Designing a nanobody against methyltransferase-like protein 27-like

The surface this nanobody covers is mostly a run of beta strands, where small hydrophobic side chains sit beside a few polar and basic ones, bordered by loops and a helix near the start of the chain. It belongs to methyltransferase-like protein 27-like from Astacidea, and the sequence may be just one domain of that protein. Every structure and outcome here comes from computer prediction, with no laboratory measurement behind it.

The target sequence: MFTDTYDVVVVSGAMCEGHVPVRGIDDMVRVTKPGGLVVISMRLEFLETVEEYRNRLEPHMNQLEQKGVWHKVARTVVPGYYCGKEGVVFSYRVV

The starting nanobody: QVQLVESGGGLVQAGDSLTLSCAASGRTELILEQGWFRQHPGKEREFVASIIWVGGRTYYADSVKGRFTISRDDVKNMVYLQMNSLKPEDTAVYYCAALVLLFSGGRIRVKTYWGQGTQVTVSS

Predicted starting complex, target first:
């Protein structure tokens, strides 16, 4: 079920500085039609340096997959995301 | 960029089997999902089958479930569509497609790349 025929929700930069709490992911899933793709990007270092995300964000994503809410498609590290710093892109398909 | 090349199309009789192949080249590490669409004469493209690159989860259109199987060989960067029990209504141009993550100019996008298409004709 490719993007030409279903929703793609791209959330870029919104996870910086903890502006969007981990529970905001639940909202992203809720607003995405079944079969749609959620794409979340952020600075890679924030997974360790932002208290809201450290040891919380990725475990929550995994929990949603274990519950059958969505399926992991990719976790992609990209160079040069922000001022020469690496980014990470999470891609998940909503069930 | 990703380039996709289909092969394996042709003319067959109802009840026959046929295997389509799709070779991917270029930035294949950025492929998220790959699949097959088909276009009947005078109609819009319709989804046939897809496979998620990581983990290999598959999806099928109802019209082909149980008859078609999508698979991949990630060493060769090949995706296959095994088409069994073909019917005249399966006659279409079959397109390989890839959903690809793009990062350019500080922006994240997702784009679908398409092959040129291969004709499958099923005679009664």

Residues are numbered sequentially along each chain, not by an antibody scheme. Each trial makes one replacement in the template, meaning the best design so far, and is compared with it.

What happens when Y59->W enlarges an aromatic side chain in the nanobody's CDR2 loop? The predicted effect is neutral, and the template stays. Tyrosine rests against the target's R93, while tryptophan keeps that contact and also reaches M1 and H71. Nearby, the binder's V54 meets the target's V73 and A74. Touching more of the target does not by itself improve a design.

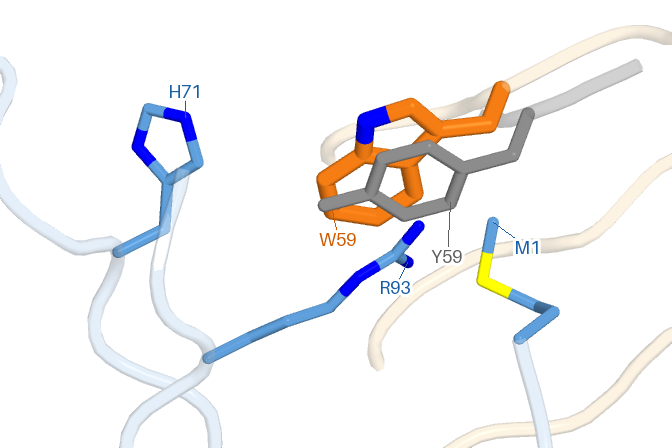
Y59->W beside the target's M1, H71 and R93, with the old side chain in gray, the new one in orange and target residues in blue. Here and below, any dashes link polar atoms that lie close in one sampled model; some don't hold up in repeat predictions, and the text doesn't count them.

How does the design respond to F103->G, which removes a side chain from CDR3? It is predicted to bind worse. Phenylalanine lies against the target's V78, G80 and Y81, whereas the glycine variant cannot be placed reliably on the target. Lost hydrophobic contact and a floppier loop are both plausible causes.

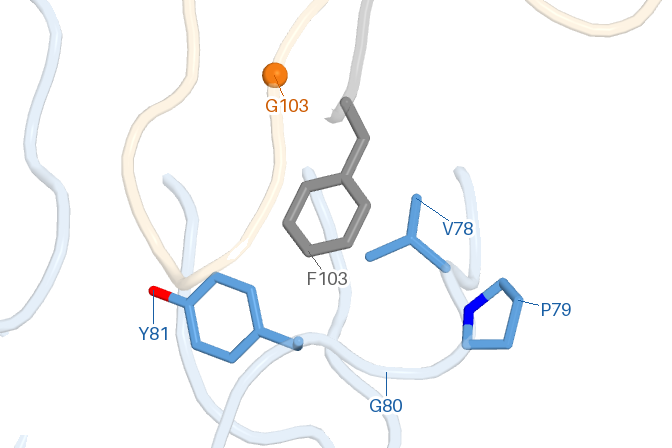
F103->G with the target's V78, P79, G80 and Y81.

What does E33->A, trading an acid for a methyl group in CDR1, do? The modelled interaction gets much weaker. The glutamate leans on the target's F2 and forms a salt bridge with its R93. Alanine is short and uncharged, and no dependable binding arrangement emerges with it. This suggests that E33 is an anchor, though its charge and its packing are not tested separately.

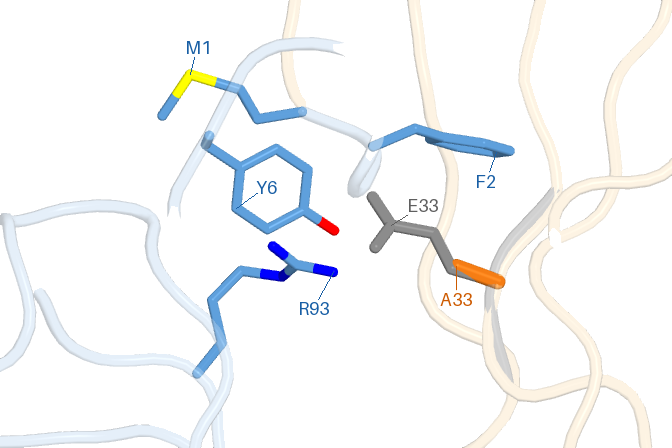
E33->A, with the variant laid onto the earlier design's pose, near the target's M1, F2, Y6 and R93.

What follows when I52->E puts a charge in place of a hydrophobic residue in CDR2? The predicted effect is positive, and this variant becomes the template. Isoleucine touches the target's V73. Glutamate instead lies against H71, hydrogen-bonds to it and makes a salt bridge with R93. The binder's V54 takes up contact with V73, while its V110 loses touch with the target's L37. The likely benefit is an acid placed where the target offers both a positive charge and a hydrogen-bond partner.

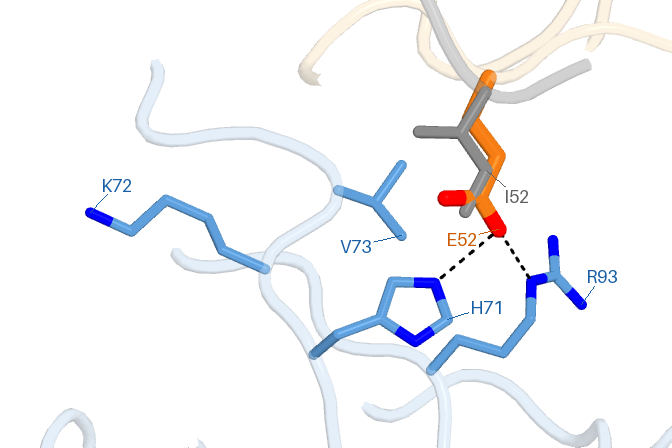
I52->E among the target's H71, K72, V73 and R93.

How does E52->M, a flexible and uncharged side chain at the same position, compare? It is far inferior by the score. Methionine cannot reproduce the glutamate's salt bridge with the target's R93 and is a poor hydrogen-bond partner for H71, and the model finds no trustworthy fit for the complex. Similar reach is apparently not enough.

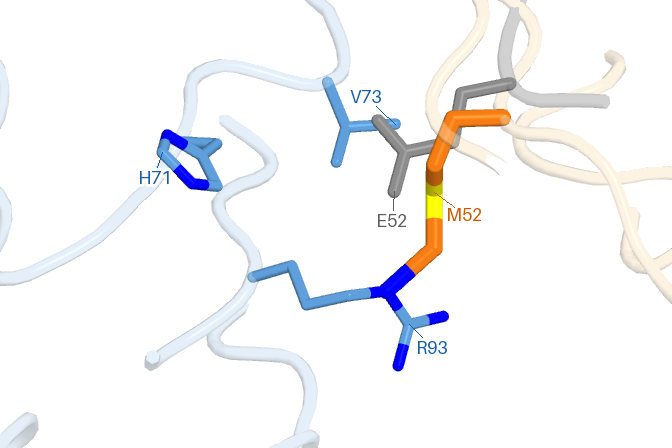
E52->M near the target's H71, V73 and R93.

What comes of G55->S, adding a small polar side chain to CDR2? The modelled interaction gets stronger, so S55 joins E52 in the template. Glycine has no consistent contact with the target, and serine only grazes K72. Meanwhile the binder's E52 stops packing against H71, and its V54 leaves V73. These contacts do not explain the gain, although serine may restrict the loop to a useful shape.

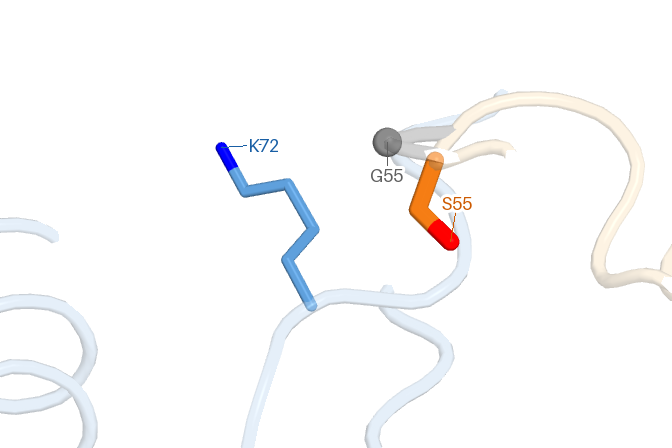
G55->S next to the target's K72.

What is the effect of V110->F, a bulkier hydrophobic residue in CDR3? The variant is predicted to bind much worse. Valine meets the target's V8, and phenylalanine meets both V8 and V39. The binder's E52 settles against H71 again, but its L32 loses the target's S91 and its Y59 loses a hydrogen bond to H71. The ring may be too large for this spot, shifting the nanobody at the expense of contacts elsewhere.

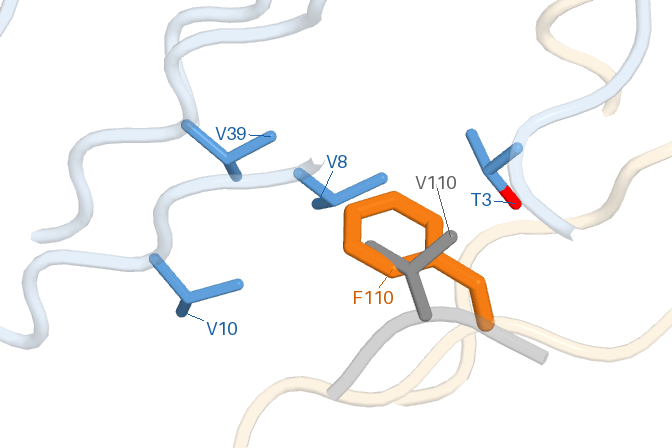
V110->F with the target's T3, V8, V10 and V39.

And what about going smaller, with V110->A? The predicted effect is negative. Alanine gives up the valine's contact with the target's V8 and finds no lasting substitute, although the binder's F103 now reaches V89. Together with the phenylalanine result, this suggests a site suited to a side chain of about valine's size.

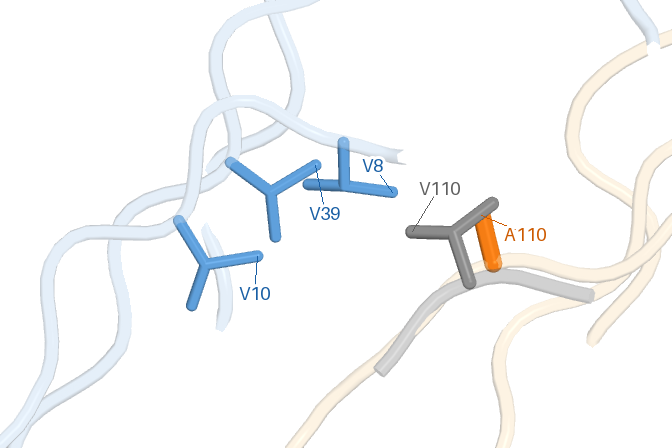
V110->A with the target's V8, V10 and V39.

How does I108->E, which brings an acid into CDR3, fare? The modelled interaction weakens. Isoleucine nestles against the target's S41, Y81 and V89. Glutamate stays on S41 and hydrogen-bonds to it but loses the other two, while the binder's T112 gains contact with F2. Unlike at position 52, the acid finds no salt bridge, and a hydrogen bond probably cannot repay the cost of putting a charge in largely hydrophobic surroundings.

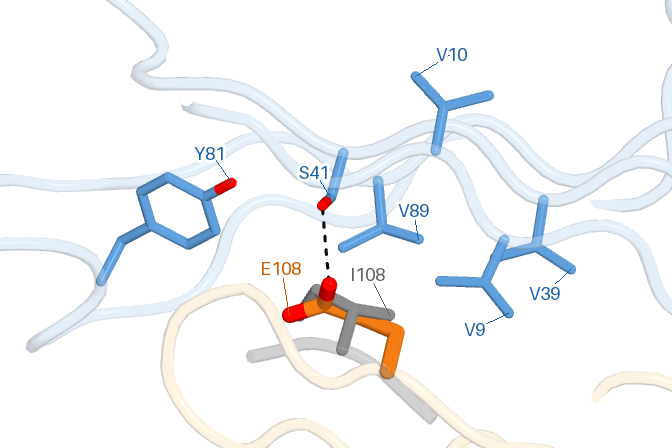
I108->E among the target's V9, V10, V39, S41, Y81 and V89.

What does the short, polar side chain of E52->T bring to CDR2? The result is far inferior by the score. Threonine touches the target's V73, as the original isoleucine does, and makes neither the hydrogen bond to H71 nor the salt bridge with R93. The binder's V54 gains the target's A74, and its V110 loses V8. A hydroxyl group seems a poor substitute for the longer, charged side chain.

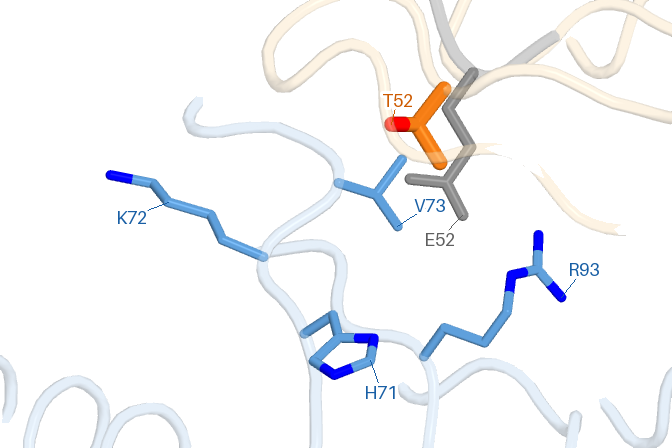
E52->T beside the target's H71, K72, V73 and R93.

What if E52->Q keeps the glutamate's shape but swaps its acid for an amide? The predicted effect is strongly negative. Glutamine could in principle hydrogen-bond to the target's H71, but it cannot form a salt bridge with R93, and the position of this variant on the target is uncertain. Because the two side chains are so close in size, the comparison points to charge as the property that matters.

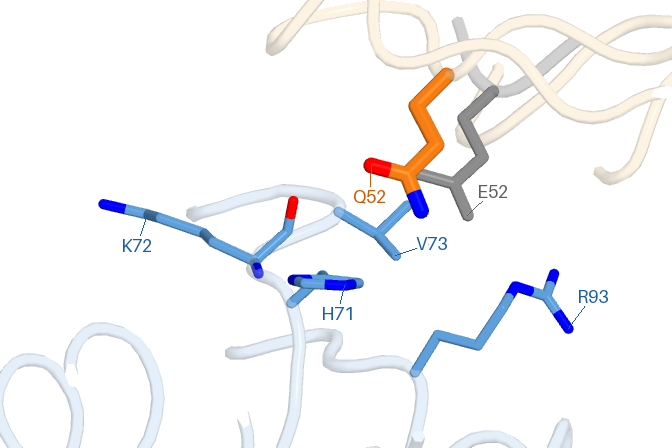
E52->Q beside the target's H71, K72, V73 and R93.

How does G35->Y, placing an aromatic ring at the end of CDR1, turn out? The design is predicted to bind worse. Glycine just brushes the target's F2, and tyrosine makes no stable contact of its own. The binder's E33 and L99 both lose F2, while the backbone at its G106 and I108 gains hydrogen bonds to the target's S12. Glycine probably leaves room for F2 that the tyrosine takes away.

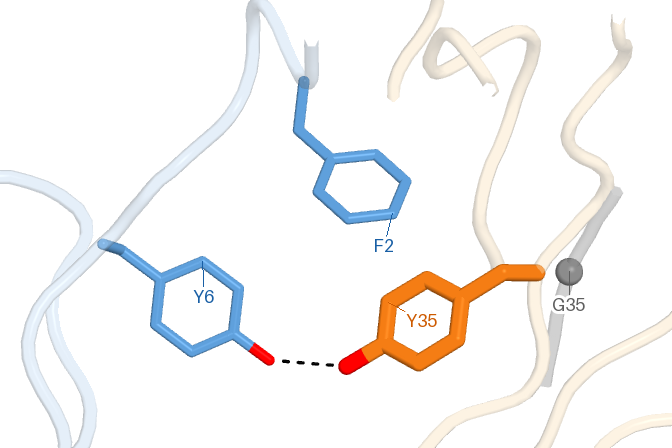
G35->Y near the target's F2 and Y6.

Where does E52->N, a shorter amide in CDR2, leave the design? The modelled interaction becomes much weaker. Asparagine sits against the target's V73, without the glutamate's bonds to H71 and R93, and the binder's V110 moves from the target's V8 to L37. Every uncharged residue tried at position 52 trails glutamate, which supports the inference about charge.

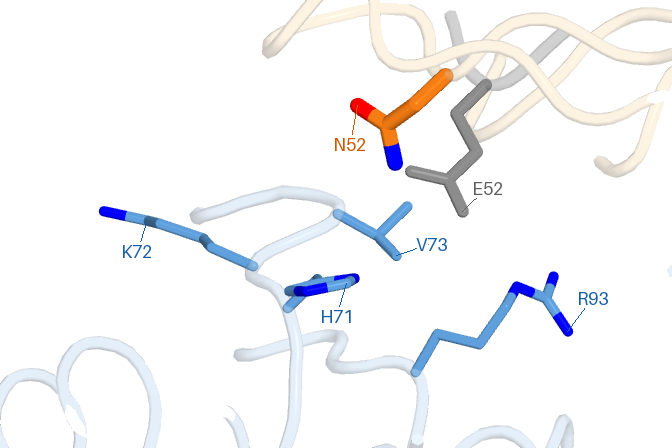
E52->N beside the target's H71, K72, V73 and R93.

What results from L32->V, trimming a hydrophobic side chain in CDR1? It is inferior by the score. Leucine reaches the target's S91, while valine touches V73 instead. The binder's V54 gains the target's A74, and the backbone of its G106 hydrogen-bonds with Y81, but the design still falls behind. Leucine's extra length may be what fills the space over S91.

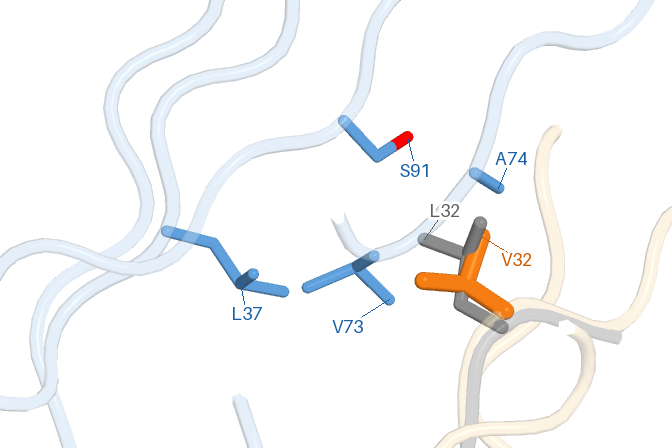
L32->V with the target's L37, V73, A74 and S91.

What does F103->P, putting a proline into CDR3, do? The variant is predicted to bind better and becomes the template. Both side chains lie against the target's V78. With proline, the binder's G106 forms a backbone-to-backbone hydrogen bond with the target's Y81, and its Y59 rests on R93 and hydrogen-bonds to it, while E52 loses its hydrogen bond to H71. Proline may stiffen the loop while preserving the V78 contact, a reading that also fits the loss seen with glycine.

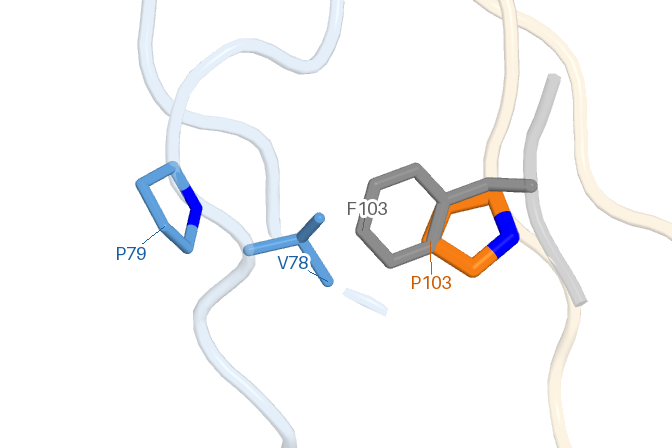
F103->P next to the target's V78 and P79.

How does the same residue do elsewhere in CDR3, with L101->P? The predicted effect is negative. Leucine spans the target's T76 and V89, whereas proline only skims V89. The loop's other contacts shift, with P103 reaching the target's Y81 and V89 and G105 forming a backbone hydrogen bond with Y81, and the binder's T112 loses M1. This position seems to need leucine's reach, and proline may also bend the backbone unfavorably.

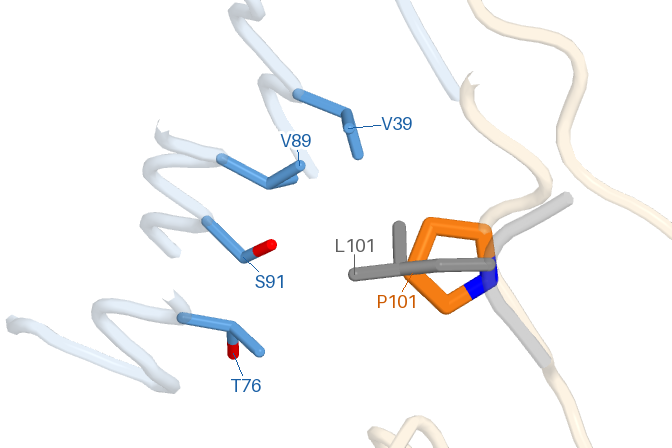
L101->P with the target's V39, T76, V89 and S91.

What changes when E29->D shortens an acid in CDR1? The modelled interaction is about as strong as before, and the template is kept. Glutamate makes only glancing contact with the target's T76, and aspartate has no regular partner. The position appears to lie at the rim of the interface, where this difference in length matters little.

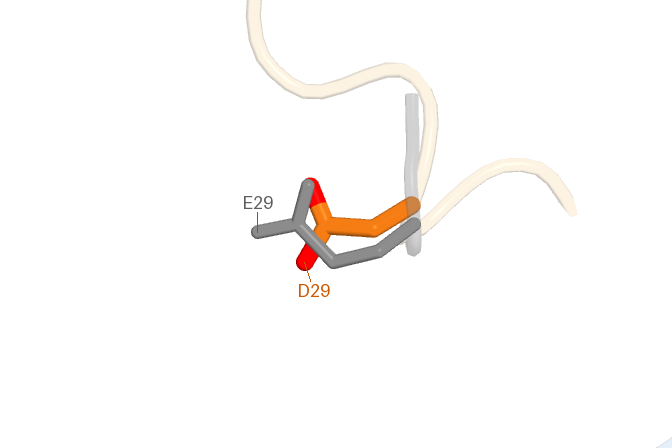
E29->D, with no target residue close enough to be drawn.

How does V110->F fare now that the template carries P103? It is again predicted to bind much worse. Valine here touches the target's V8 and V39, and phenylalanine adds V10. The binder's E52 regains its hydrogen bond to H71, its G106 backbone bonds to S12 and its I108 meets V10, but I108 loses V89 and L32 once more loses S91. The same penalty in two templates strengthens the inference that the ring disturbs the fit.

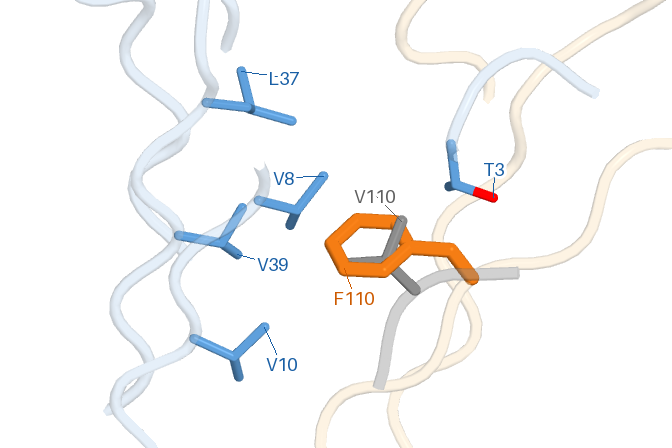
V110->F with the target's T3, V8, V10, L37 and V39.

The best design overall carries I52->E, G55->S and F103->P. It is far superior to the starting nanobody by the score, and its interface is predicted with confidence.

Its sequence: QVQLVESGGGLVQAGDSLTLSCAASGRTELILEQGWFRQHPGKEREFVASIEWVSGRTYYADSVKGRFTISRDDVKNMVYLQMNSLKPEDTAVYYCAALVLLPSGGRIRVKTYWGQGTQVTVSS

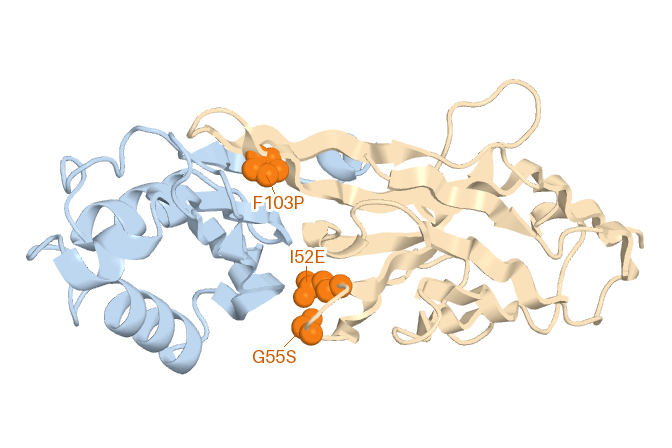
The whole final complex, with the target in pale blue, the nanobody in pale orange and the side chains that differ from the start as orange spheres.

The predictions favor a binder that meets the target's R93 with acids. Glutamates at binder positions 33 and 52 both form salt bridges with it, and Y59 adds a hydrogen bond, while the binder's R57 bonds to the target's H71. The target's F2 is surrounded by the binder's E33, F37, A97, L99 and T112, and glycine at position 35 appears to leave it space.

Across the strands, the predictions favor medium-sized aliphatic side chains on the binder: L32 over the target's V73 and S91, L101 over T76 and V89, I108 over V39, S41 and V89, and V110 over V8 and V39. Proline suits position 103, beside the target's V78, with the backbone of the binder's G106 bonded to Y81. Serine is preferred to glycine at 55, for reasons the contacts leave open.

The changes to avoid, by these predictions, are removing the charge at 33 or 52, adding an acid at 108, putting an aromatic ring at 35 or 110, shrinking 32 or 110, and using proline at 101 or glycine at 103.